The target is Sigma-70 region 2 from Hoylesella marshii.

Target sequence: MLIAVDILLIHPFIKVTTDKNRSMQQEEFEQWAPTLHRKAIEVSRGYGLSREDADDMAQDVMLKLWTMRADMSHFHSPVALTAAIAKHAVIDFLRKQRPATAEESLLATVANASSPADELEDRENQLWLEHRMHTLPNTEHTLLYMRQVEQRSTEEMSRLLGLSPASVRTILSRARTRLLNDIRQHLNP

Starting binder sequence: MDDEEKKKELRRIIKRFIRKLRFLGYTIPSLFGSDDPKFLERIQEVLAEEGEEFRKELKKVLKR

Computed backbone of the complex, before any changes:
Amino acid sequence: MLIAVDILLIHPFIKVTTDKNRSMQQEEFEQWAPTLHRKAIEVSRGYGLSREDADDMAQDVMLKLWTMRADMSHFHSPVALTAAIAKHAVIDFLRKQRPATAEESLLATVANASSPADELEDRENQLWLEHRMHTLPNTEHTLLYMRQVEQRSTEEMSRLLGLSPASVRTILSRARTRLLNDIRQHLNP
Amino acid sequence: MDDEEKKKELRRIIKRFIRKLRFLGYTIPSLFGSDDPKFLERIQEVLAEEGEEFRKELKKVLKR
Repeated sequence: MLIAVDILLIHPFIKVTTDKNRSMQQEEFEQWAPTLHRKAIEVSRGYGLSREDADDMAQDVMLKLWTMRADMSHFHSPVALTAAIAKHAVIDFLRKQRPATAEESLLATVANASSPADELEDRENQLWLEHRMHTLPNTEHTLLYMRQVEQRSTEEMSRLLGLSPASVRTILSRARTRLLNDIRQHLNP
Repeated sequence: MDDEEKKKELRRIIKRFIRKLRFLGYTIPSLFGSDDPKFLERIQEVLAEEGEEFRKELKKVLKR
């Protein structure tokens, strides 16, 4: 269940609209805090952490968010940022719980490299991903964007689009299967 | 195959594998999440497939 989580790293894809500089003030952060804390717990529990470990993780995530509150305008939303930070923290926690495979360890090392050549490759990979996303059928694109960028729950997407939760899950699964096939073809034409 | 030609081929294989891994490290976290644990198993399969192909390519060059 958890072996592939080492590849779930934060990437620039979440930073999609940043033309406006907007620092979050202390009062605004305090009003967001219950929502962000709940999201951090939700993400942590979704990866299978116990209630106790998820609570500890959420506290660490909230401290990180507080320290970076001035930069929050660089991200799509405070909720999306929280989910991304929580995902990173959970992956690190789970890696310490069991050995990664050689491929998983190398992937984490390569993905975290930050040389100028690595940054150019990341931009090329971003362009590939953006192009592929635009070629998805509209409903698949919309649901995947809501899930991955906006970090909306299945229940929220079901309500917003008038789809059953089962339909939301089915359409997301179809979108992800298409993209995984495209990824495989891109790696091995 | 002489040693220089063998070294050149090995560098090409390693460089291509590293680029594939960086591509996966970017795309997978952007498109998938914890909401479907069975996709995590599929992602692990993709990584294992690429690792096996890499090892096969290395073995071919080292046997020449």

Nothing here was measured: every structure and every effect on binding is a computed prediction.

Step 1 was Ile18→Ala + Thr27→Val + Val46→Ile in the binder, and the verdict on predicted binding was an improvement. All three positions were helical. Ala18 gave up the isoleucine's contact with target Val110. Thr27 had rested against target Trp128 and Ile183, whereas Val27 kept only Ile183, and Ile46 merely grazed target Leu180 and Arg184, where the valine had sat firmly. The binder shifted, its Phe23 reaching target Leu129 and its Tyr26 forming a hydrogen bond to target Glu130. Replacing a hydroxyl with a methyl at position 27 plausibly suited the nonpolar surroundings, but the credit could not be divided among the changes. This became the running best.

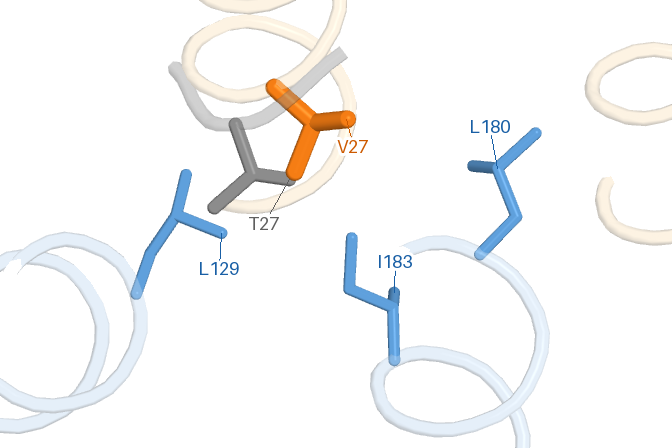
Thr27→Val near target Leu129, Leu180 and Ile183, with the old binder overlaid on the new pose, the old side chain gray, the new one orange and target residues blue. Only one of the repeated predictions is pictured each time, with dashes for its possible hydrogen bonds; the text counts only contacts that most of the models share.

Step 2 gave the mutant Pro29→Ala, and its predicted target binding was enhanced. The proline had only brushed target Leu9, Phe13 and Gln148, and the alanine made no lasting contact, although binder Ile46 now settled against target Arg184. Position 29 lay in the first helix, where proline cannot donate a backbone hydrogen bond, so the gain may have come from a better-formed helix. The change joined the running best.

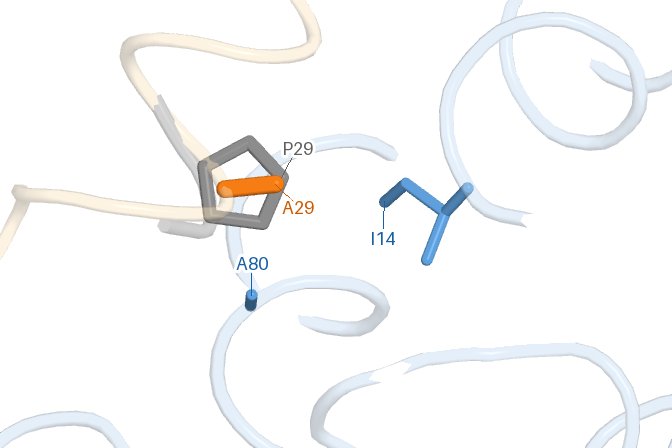
Pro29→Ala near target Ile14 and Ala80, with the old binder overlaid on the new pose.

In step 3, the computed effect of Asp3→Glu on binding was neutral. This position near the start of the first helix had no stable contact with the target in either form, and the charge stayed the same. The change was not kept.

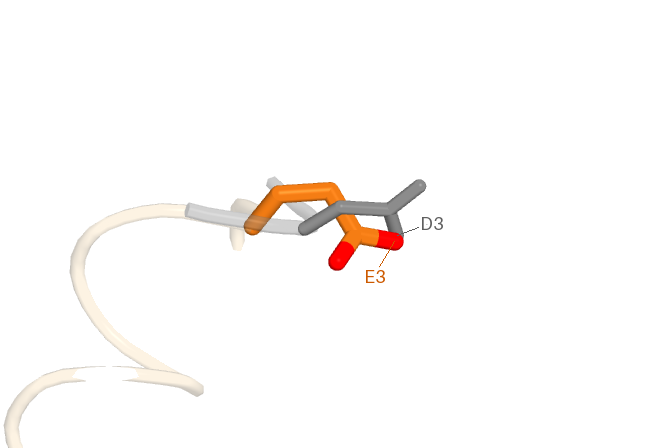
Asp3→Glu, with no target residue near enough to draw.

In step 4, predicted affinity after Ile46→Trp was reduced. From the second helix, the isoleucine had leaned on target Arg184, while the tryptophan spread across target Leu180, Ile183, Arg184 and Leu187. Meanwhile, binder Lys20 lost its hydrogen bond to the backbone of target Leu187, binder Leu24 left the same residue, and binder Phe23 left target His186. The large ring seems to have won its contacts at the first helix's expense, and the running best kept Ile46.

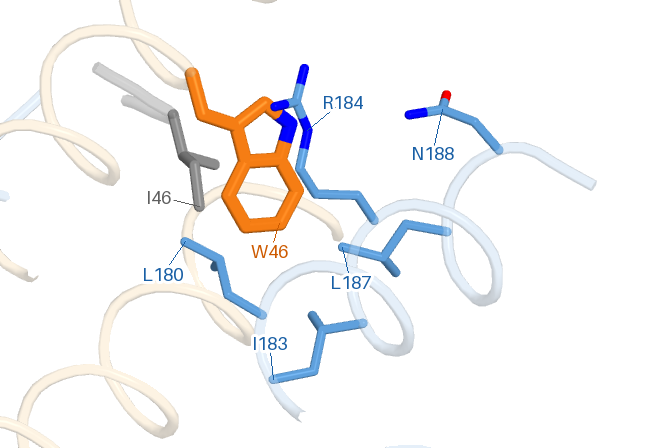
Ile46→Trp among target Leu180, Ile183, Arg184, Leu187 and Asn188.

Step 5 was Lys15→Leu + Phe17→Tyr + Asp36→Leu, and the modelled verdict was worse binding. In the first helix, Leu15 found target Val110, but Tyr17 lost the phenylalanine's contact with target Leu107. In the loop, Leu36 lost the aspartate's contact with target Arg176. The binder moved, and the backbone of its Phe32 no longer bonded to target Gln148. Either adding a hydroxyl beside a leucine or removing an acid beside an arginine could have hurt. The set was dropped.

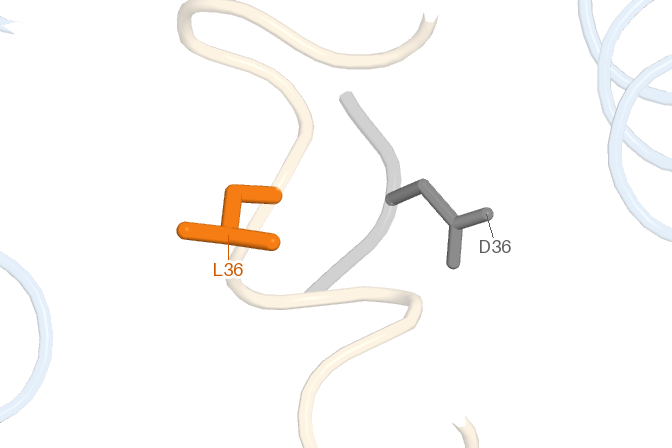
Asp36→Leu, with the old binder overlaid on the new pose and no target residue near enough to draw.

Step 6 produced the mutant Tyr26→His + Phe32→Asn + Arg42→Gly, with diminished predicted binding. His26 still met target Gln126 but lacked the tyrosine's contact with Leu129 and hydrogen bond to Glu130. Asn32 retained the backbone bond to target Gln148. Gly42 gave up the arginine's hydrogen bond to target Thr177 and most of its contact with Leu180. The shorter side chains probably could not reach their partners, and glycine may also have loosened the second helix. The running best stood.

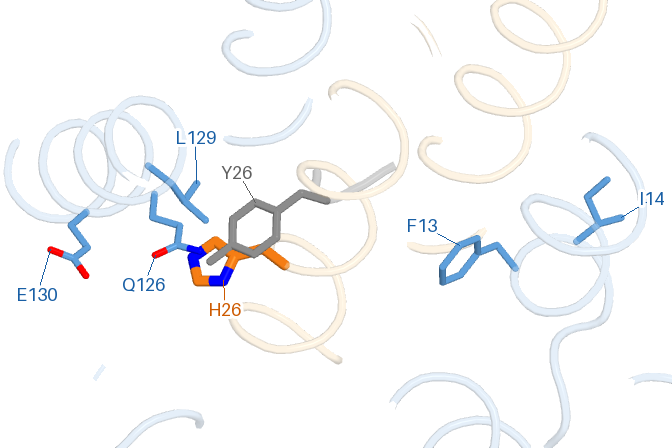
Tyr26→His near target residues including Gln126, Leu129 and Glu130.

In step 7, Ser30→Thr had a neutral effect on predicted binding. Both residues, late in the first helix, made a backbone hydrogen bond to target Gln148. Threonine, with its extra methyl, also touched target Leu129 and Met133, but this brought no clear benefit and the serine stayed.

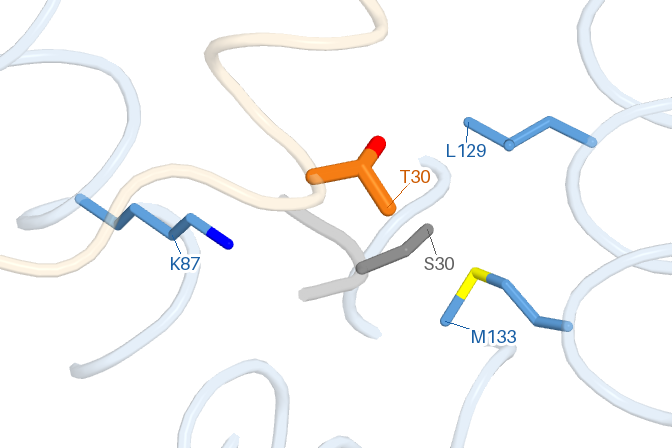
Ser30→Thr near target Lys87, Leu129 and Met133.

In step 8, expected affinity after Leu21→Lys + Phe23→Leu + Leu31→Lys was sharply reduced. Binder Leu21 had lain against target Leu107, whereas the lysine only skimmed target Lys96. Phe23 had nestled among target Asn125, Trp128, Leu129, Ile183, His186 and Leu187, and the smaller leucine missed Leu129 and Ile183. Leu31 had sat against target Met133 and Leu179 with a backbone hydrogen bond to Arg176, and Lys31 exchanged all of that for target Val149 as the binder shifted. An underfilled pocket and charges at greasy sites were likely causes, though their shares could not be separated. None of these changes was kept.

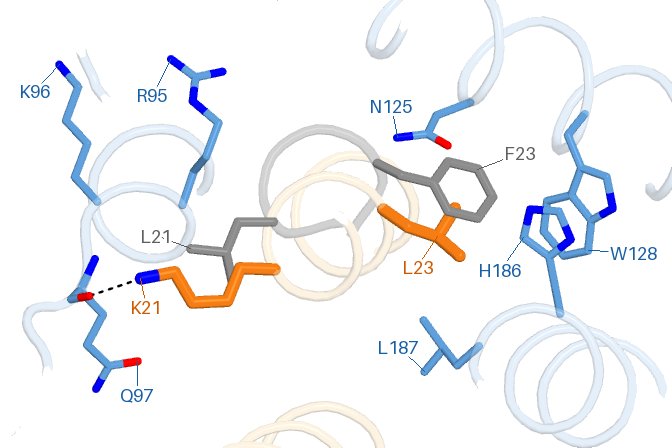
Phe23→Leu and Leu21→Lys with target residues including Lys96, Asn125, Trp128, His186 and Leu187.

For step 9, Glu45→Gln in the binder, predicted binding held steady. The glutamate, in the second helix, had only grazed target Arg184, and the glutamine had no persistent partner. The pose adjusted and binder Ile43 met target Leu180, but the charge at position 45 appeared to matter little. The running best was unchanged.

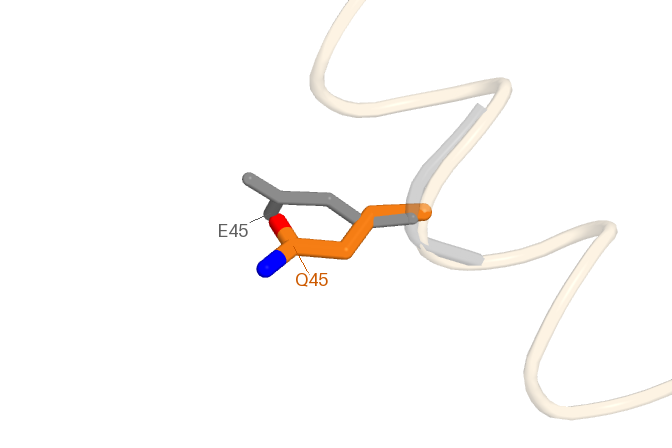
Glu45→Gln, with the old binder overlaid on the new pose and no target residue close enough to show.

Step 10 made the mutant Gly33→Asp + Arg42→Asn + Gln44→Glu, and modelled binding was preserved. In the loop, Asp33 formed salt bridges with target Arg147 and Arg176. Binder Asp36 also paired with Arg176, while binder Asp35 let go of it. Asn42 stayed against target Leu180 without the arginine's bond to Thr177, and position 44 remained out of contact. The loop's acids seem largely to have shared out the same arginines, and the set was not carried forward.

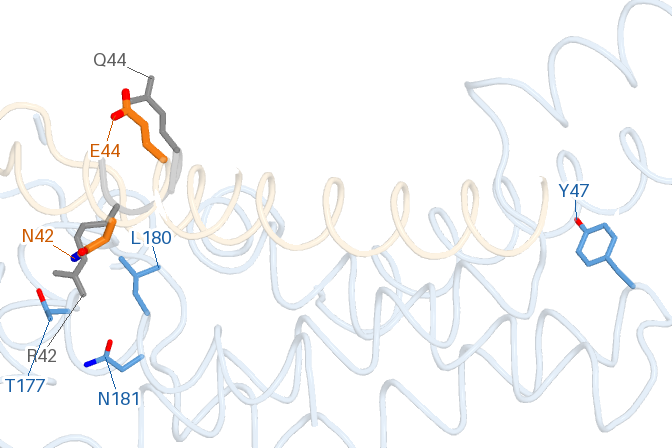
Arg42→Asn and Gln44→Glu with target Tyr47, Thr177, Leu180 and Asn181.

In step 11, the effect of Phe23→Gln + Glu49→Asp + Glu50→Ala on predicted binding was severely detrimental. The binder could no longer be placed reliably, so there were no new contacts to interpret. Previously, Phe23 had filled the site around target Trp128 and Ile183, Glu49 had formed a salt bridge with target Arg184, and Glu50 had hydrogen-bonded to target Asn188. Trading the aromatic ring for a polar amide was the likeliest cause, though it was not tested alone. The running best stood.

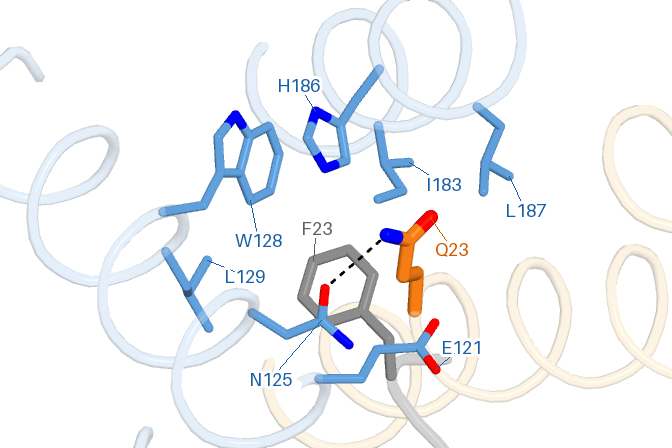
Phe23→Gln with target residues including Asn125, Trp128, Leu129, Ile183 and Leu187.

In step 12, computed affinity after Phe32→Asn + Asp36→Asn + Glu50→Phe fell steeply. Asn32 kept the backbone bond to target Gln148, Asn36 stayed beside target Arg176 without the negative charge, and Phe50 traded a hydrogen bond to target Asn188 for contact with Leu187. The binder shifted, but these modest differences did not explain so large a drop. The changes were discarded.

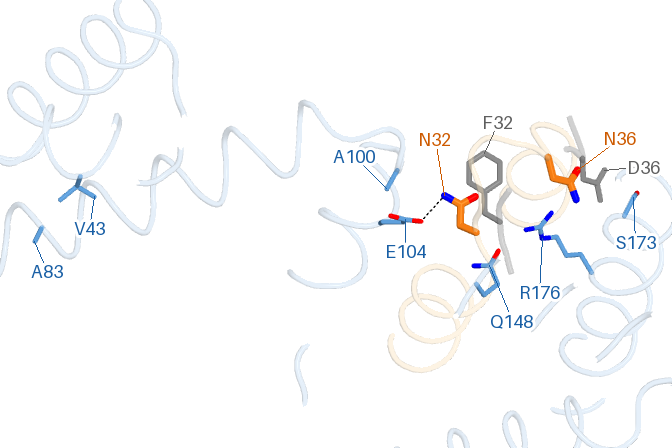
Phe32→Asn and Asp36→Asn with target residues including Gln148, Ser173 and Arg176.

Step 13 was Lys15→Trp + Leu31→Trp + Asp36→Leu, and the predicted verdict was much worse binding. Trp15 reached target Ala111 and Ala113, where the lysine had made no contact. Trp31 retained the leucine's partners and added target Leu144, Gln148 and Val149, while Leu36 again lost target Arg176. In the altered pose, binder Phe23 and Leu24 both came away from target Leu187. Extra bulk at position 31 may have levered the helix out of its seat, although the other changes could have contributed. The running best was retained.

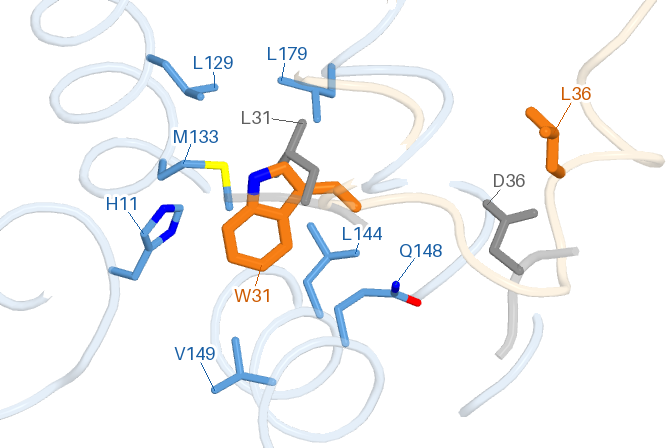
Leu31→Trp and Asp36→Leu with target residues including Met133, Leu144, Gln148, Val149 and Leu179.

The step 14 mutant, Ile14→Phe, preserved predicted binding. The isoleucine's contact with target Val110 disappeared, as did that between binder Leu21 and target Leu107, while binder Glu49 drew against target Arg184. This suggested that the patch around target Leu107 and Val110 was a minor contributor. Ile14 stayed.

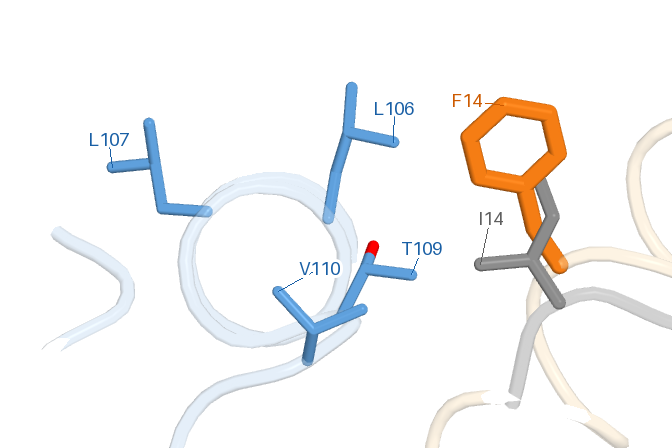
Ile14→Phe near target Leu106, Leu107, Thr109 and Val110.

In step 15, Phe17→Ile + Leu31→Phe + Asp35→Glu had a strongly detrimental effect on modelled binding. Ile17 kept only a glancing contact with target Leu107, and Glu35 held the salt bridge to target Arg147 but lost the one to Arg176. Phe31 added target Leu144 and Gln148 to the leucine's nonpolar partners, yet lost the backbone hydrogen bond to target Arg176. The backbone bonds from binder Ser30 and Phe32 to target Gln148 went too. As in step 13, a larger residue at position 31 may have displaced the surrounding chain. The set was dropped.

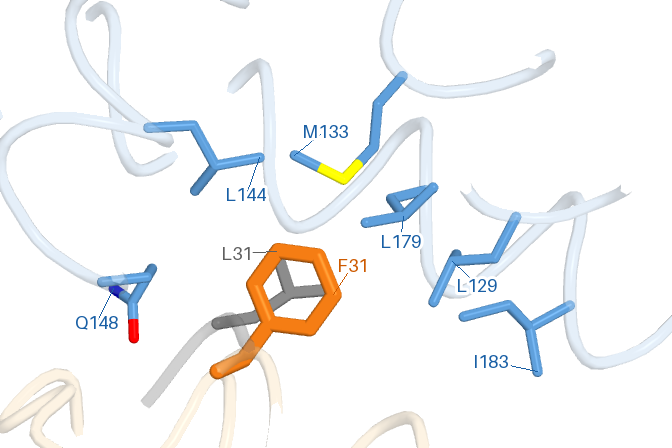
Leu31→Phe among target Leu129, Met133, Leu144, Gln148, Leu179 and Ile183.

In step 16, predicted affinity after Lys20→Ser was essentially unchanged. The lysine had reached from the first helix to hydrogen-bond with target Asn188 and the backbone of Leu187, while the serine scarcely met Leu187. As the pose moved, binder Ile43 and Ile46 settled onto target Leu180, which may have offset the loss. The running best kept Lys20.

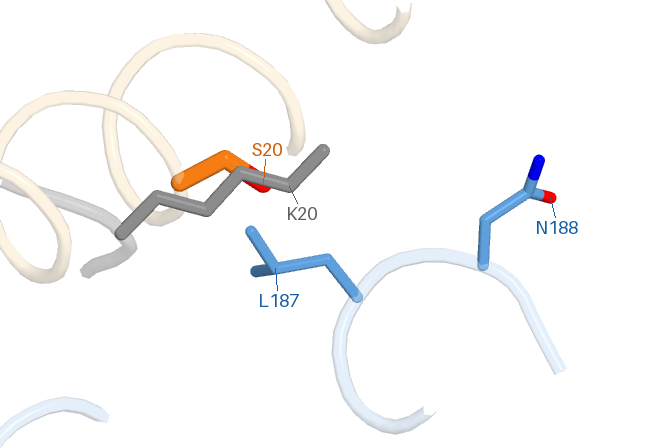
Lys20→Ser beside target Leu187 and Asn188.

For step 17, Glu50→Val, the computed verdict was steady binding. The valine lost the hydrogen bond to target Asn188 and only brushed Leu187, while nearby binder Ile46 and Glu49 gained packing against target Leu180 and Arg184, respectively. That hydrogen bond appeared dispensable, but the change was not adopted.

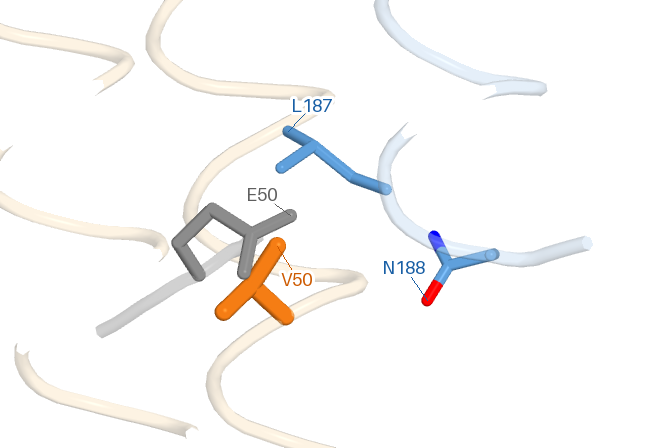
Glu50→Val beside target Leu187 and Asn188.

Step 18 gave the mutant Phe23→Pro, and predicted target binding was greatly diminished. No reliable placement of the binder emerged. Proline removed the ring that had sat among target Trp128, Leu129, Ile183 and Leu187, and it probably disturbed the first helix as well. This single change showed how sensitive position 23 was, without distinguishing lost packing from backbone damage. It was not kept.

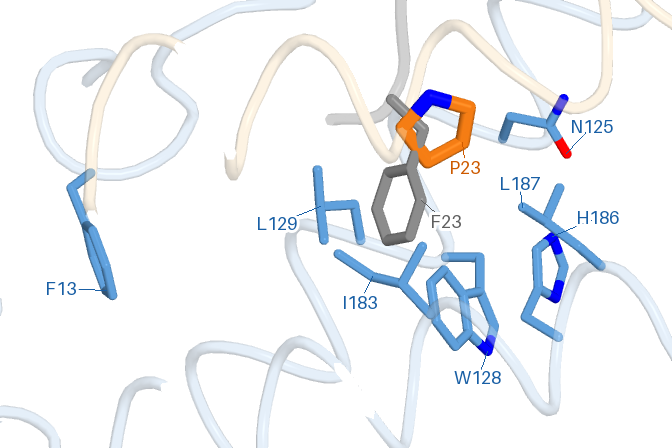
Phe23→Pro with target residues including Asn125, Trp128, Leu129, Ile183, His186 and Leu187.

The best design overall was the one from step 2, carrying Ile18→Ala + Thr27→Val + Pro29→Ala + Val46→Ile. It was predicted to bind better than the starting design, and its interface was modelled with confidence.

Final binder sequence: MDDEEKKKELRRIIKRFARKLRFLGYVIASLFGSDDPKFLERIQEILAEEGEEFRKELKKVLKR

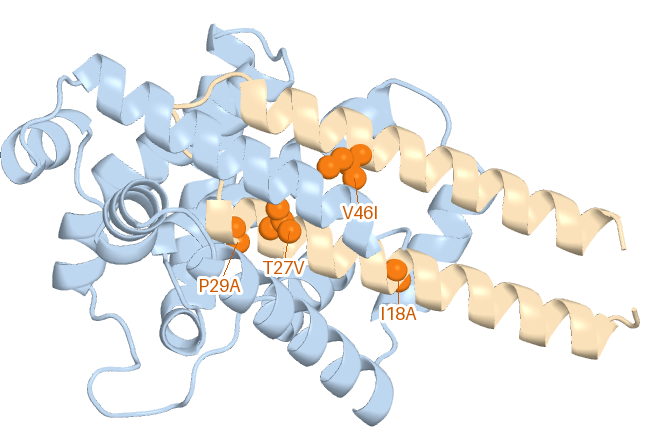
The whole final complex, with the target pale blue, the binder pale orange and the side chains that differ from the start shown as orange spheres.

Taken together, the predictions favored a first helix free of Pro29 that presented well-fitted nonpolar side chains: phenylalanine at 23 for the site around target Trp128, Leu129, Ile183 and Leu187, and leucine at 31 for target Met133 and Leu179. Every variant that altered either position fared far worse, although Leu31 was never changed alone. Between them, the best design had valine at 27 against target Ile183 and tyrosine at 26 reaching target Glu130. Around this core, the predictions favored backbone hydrogen bonds from binder positions 30 to 32 to target Gln148 and Arg176, and acidic loop residues at 35 and 36 facing target Arg147 and Arg176, again on the evidence of combined changes. A medium-sized aliphatic residue suited position 46.

Binder positions 3, 14, 20, 30, 45 and 50 each tolerated a single substitution without gain. The predictions argued against proline or a smaller or polar residue at 23, a charge or an aromatic ring at 31, removing the acid at 36, and tryptophan at 46. Bigger side chains often touched more of the target while costing their neighbors contacts, so fit appeared to matter more than bulk.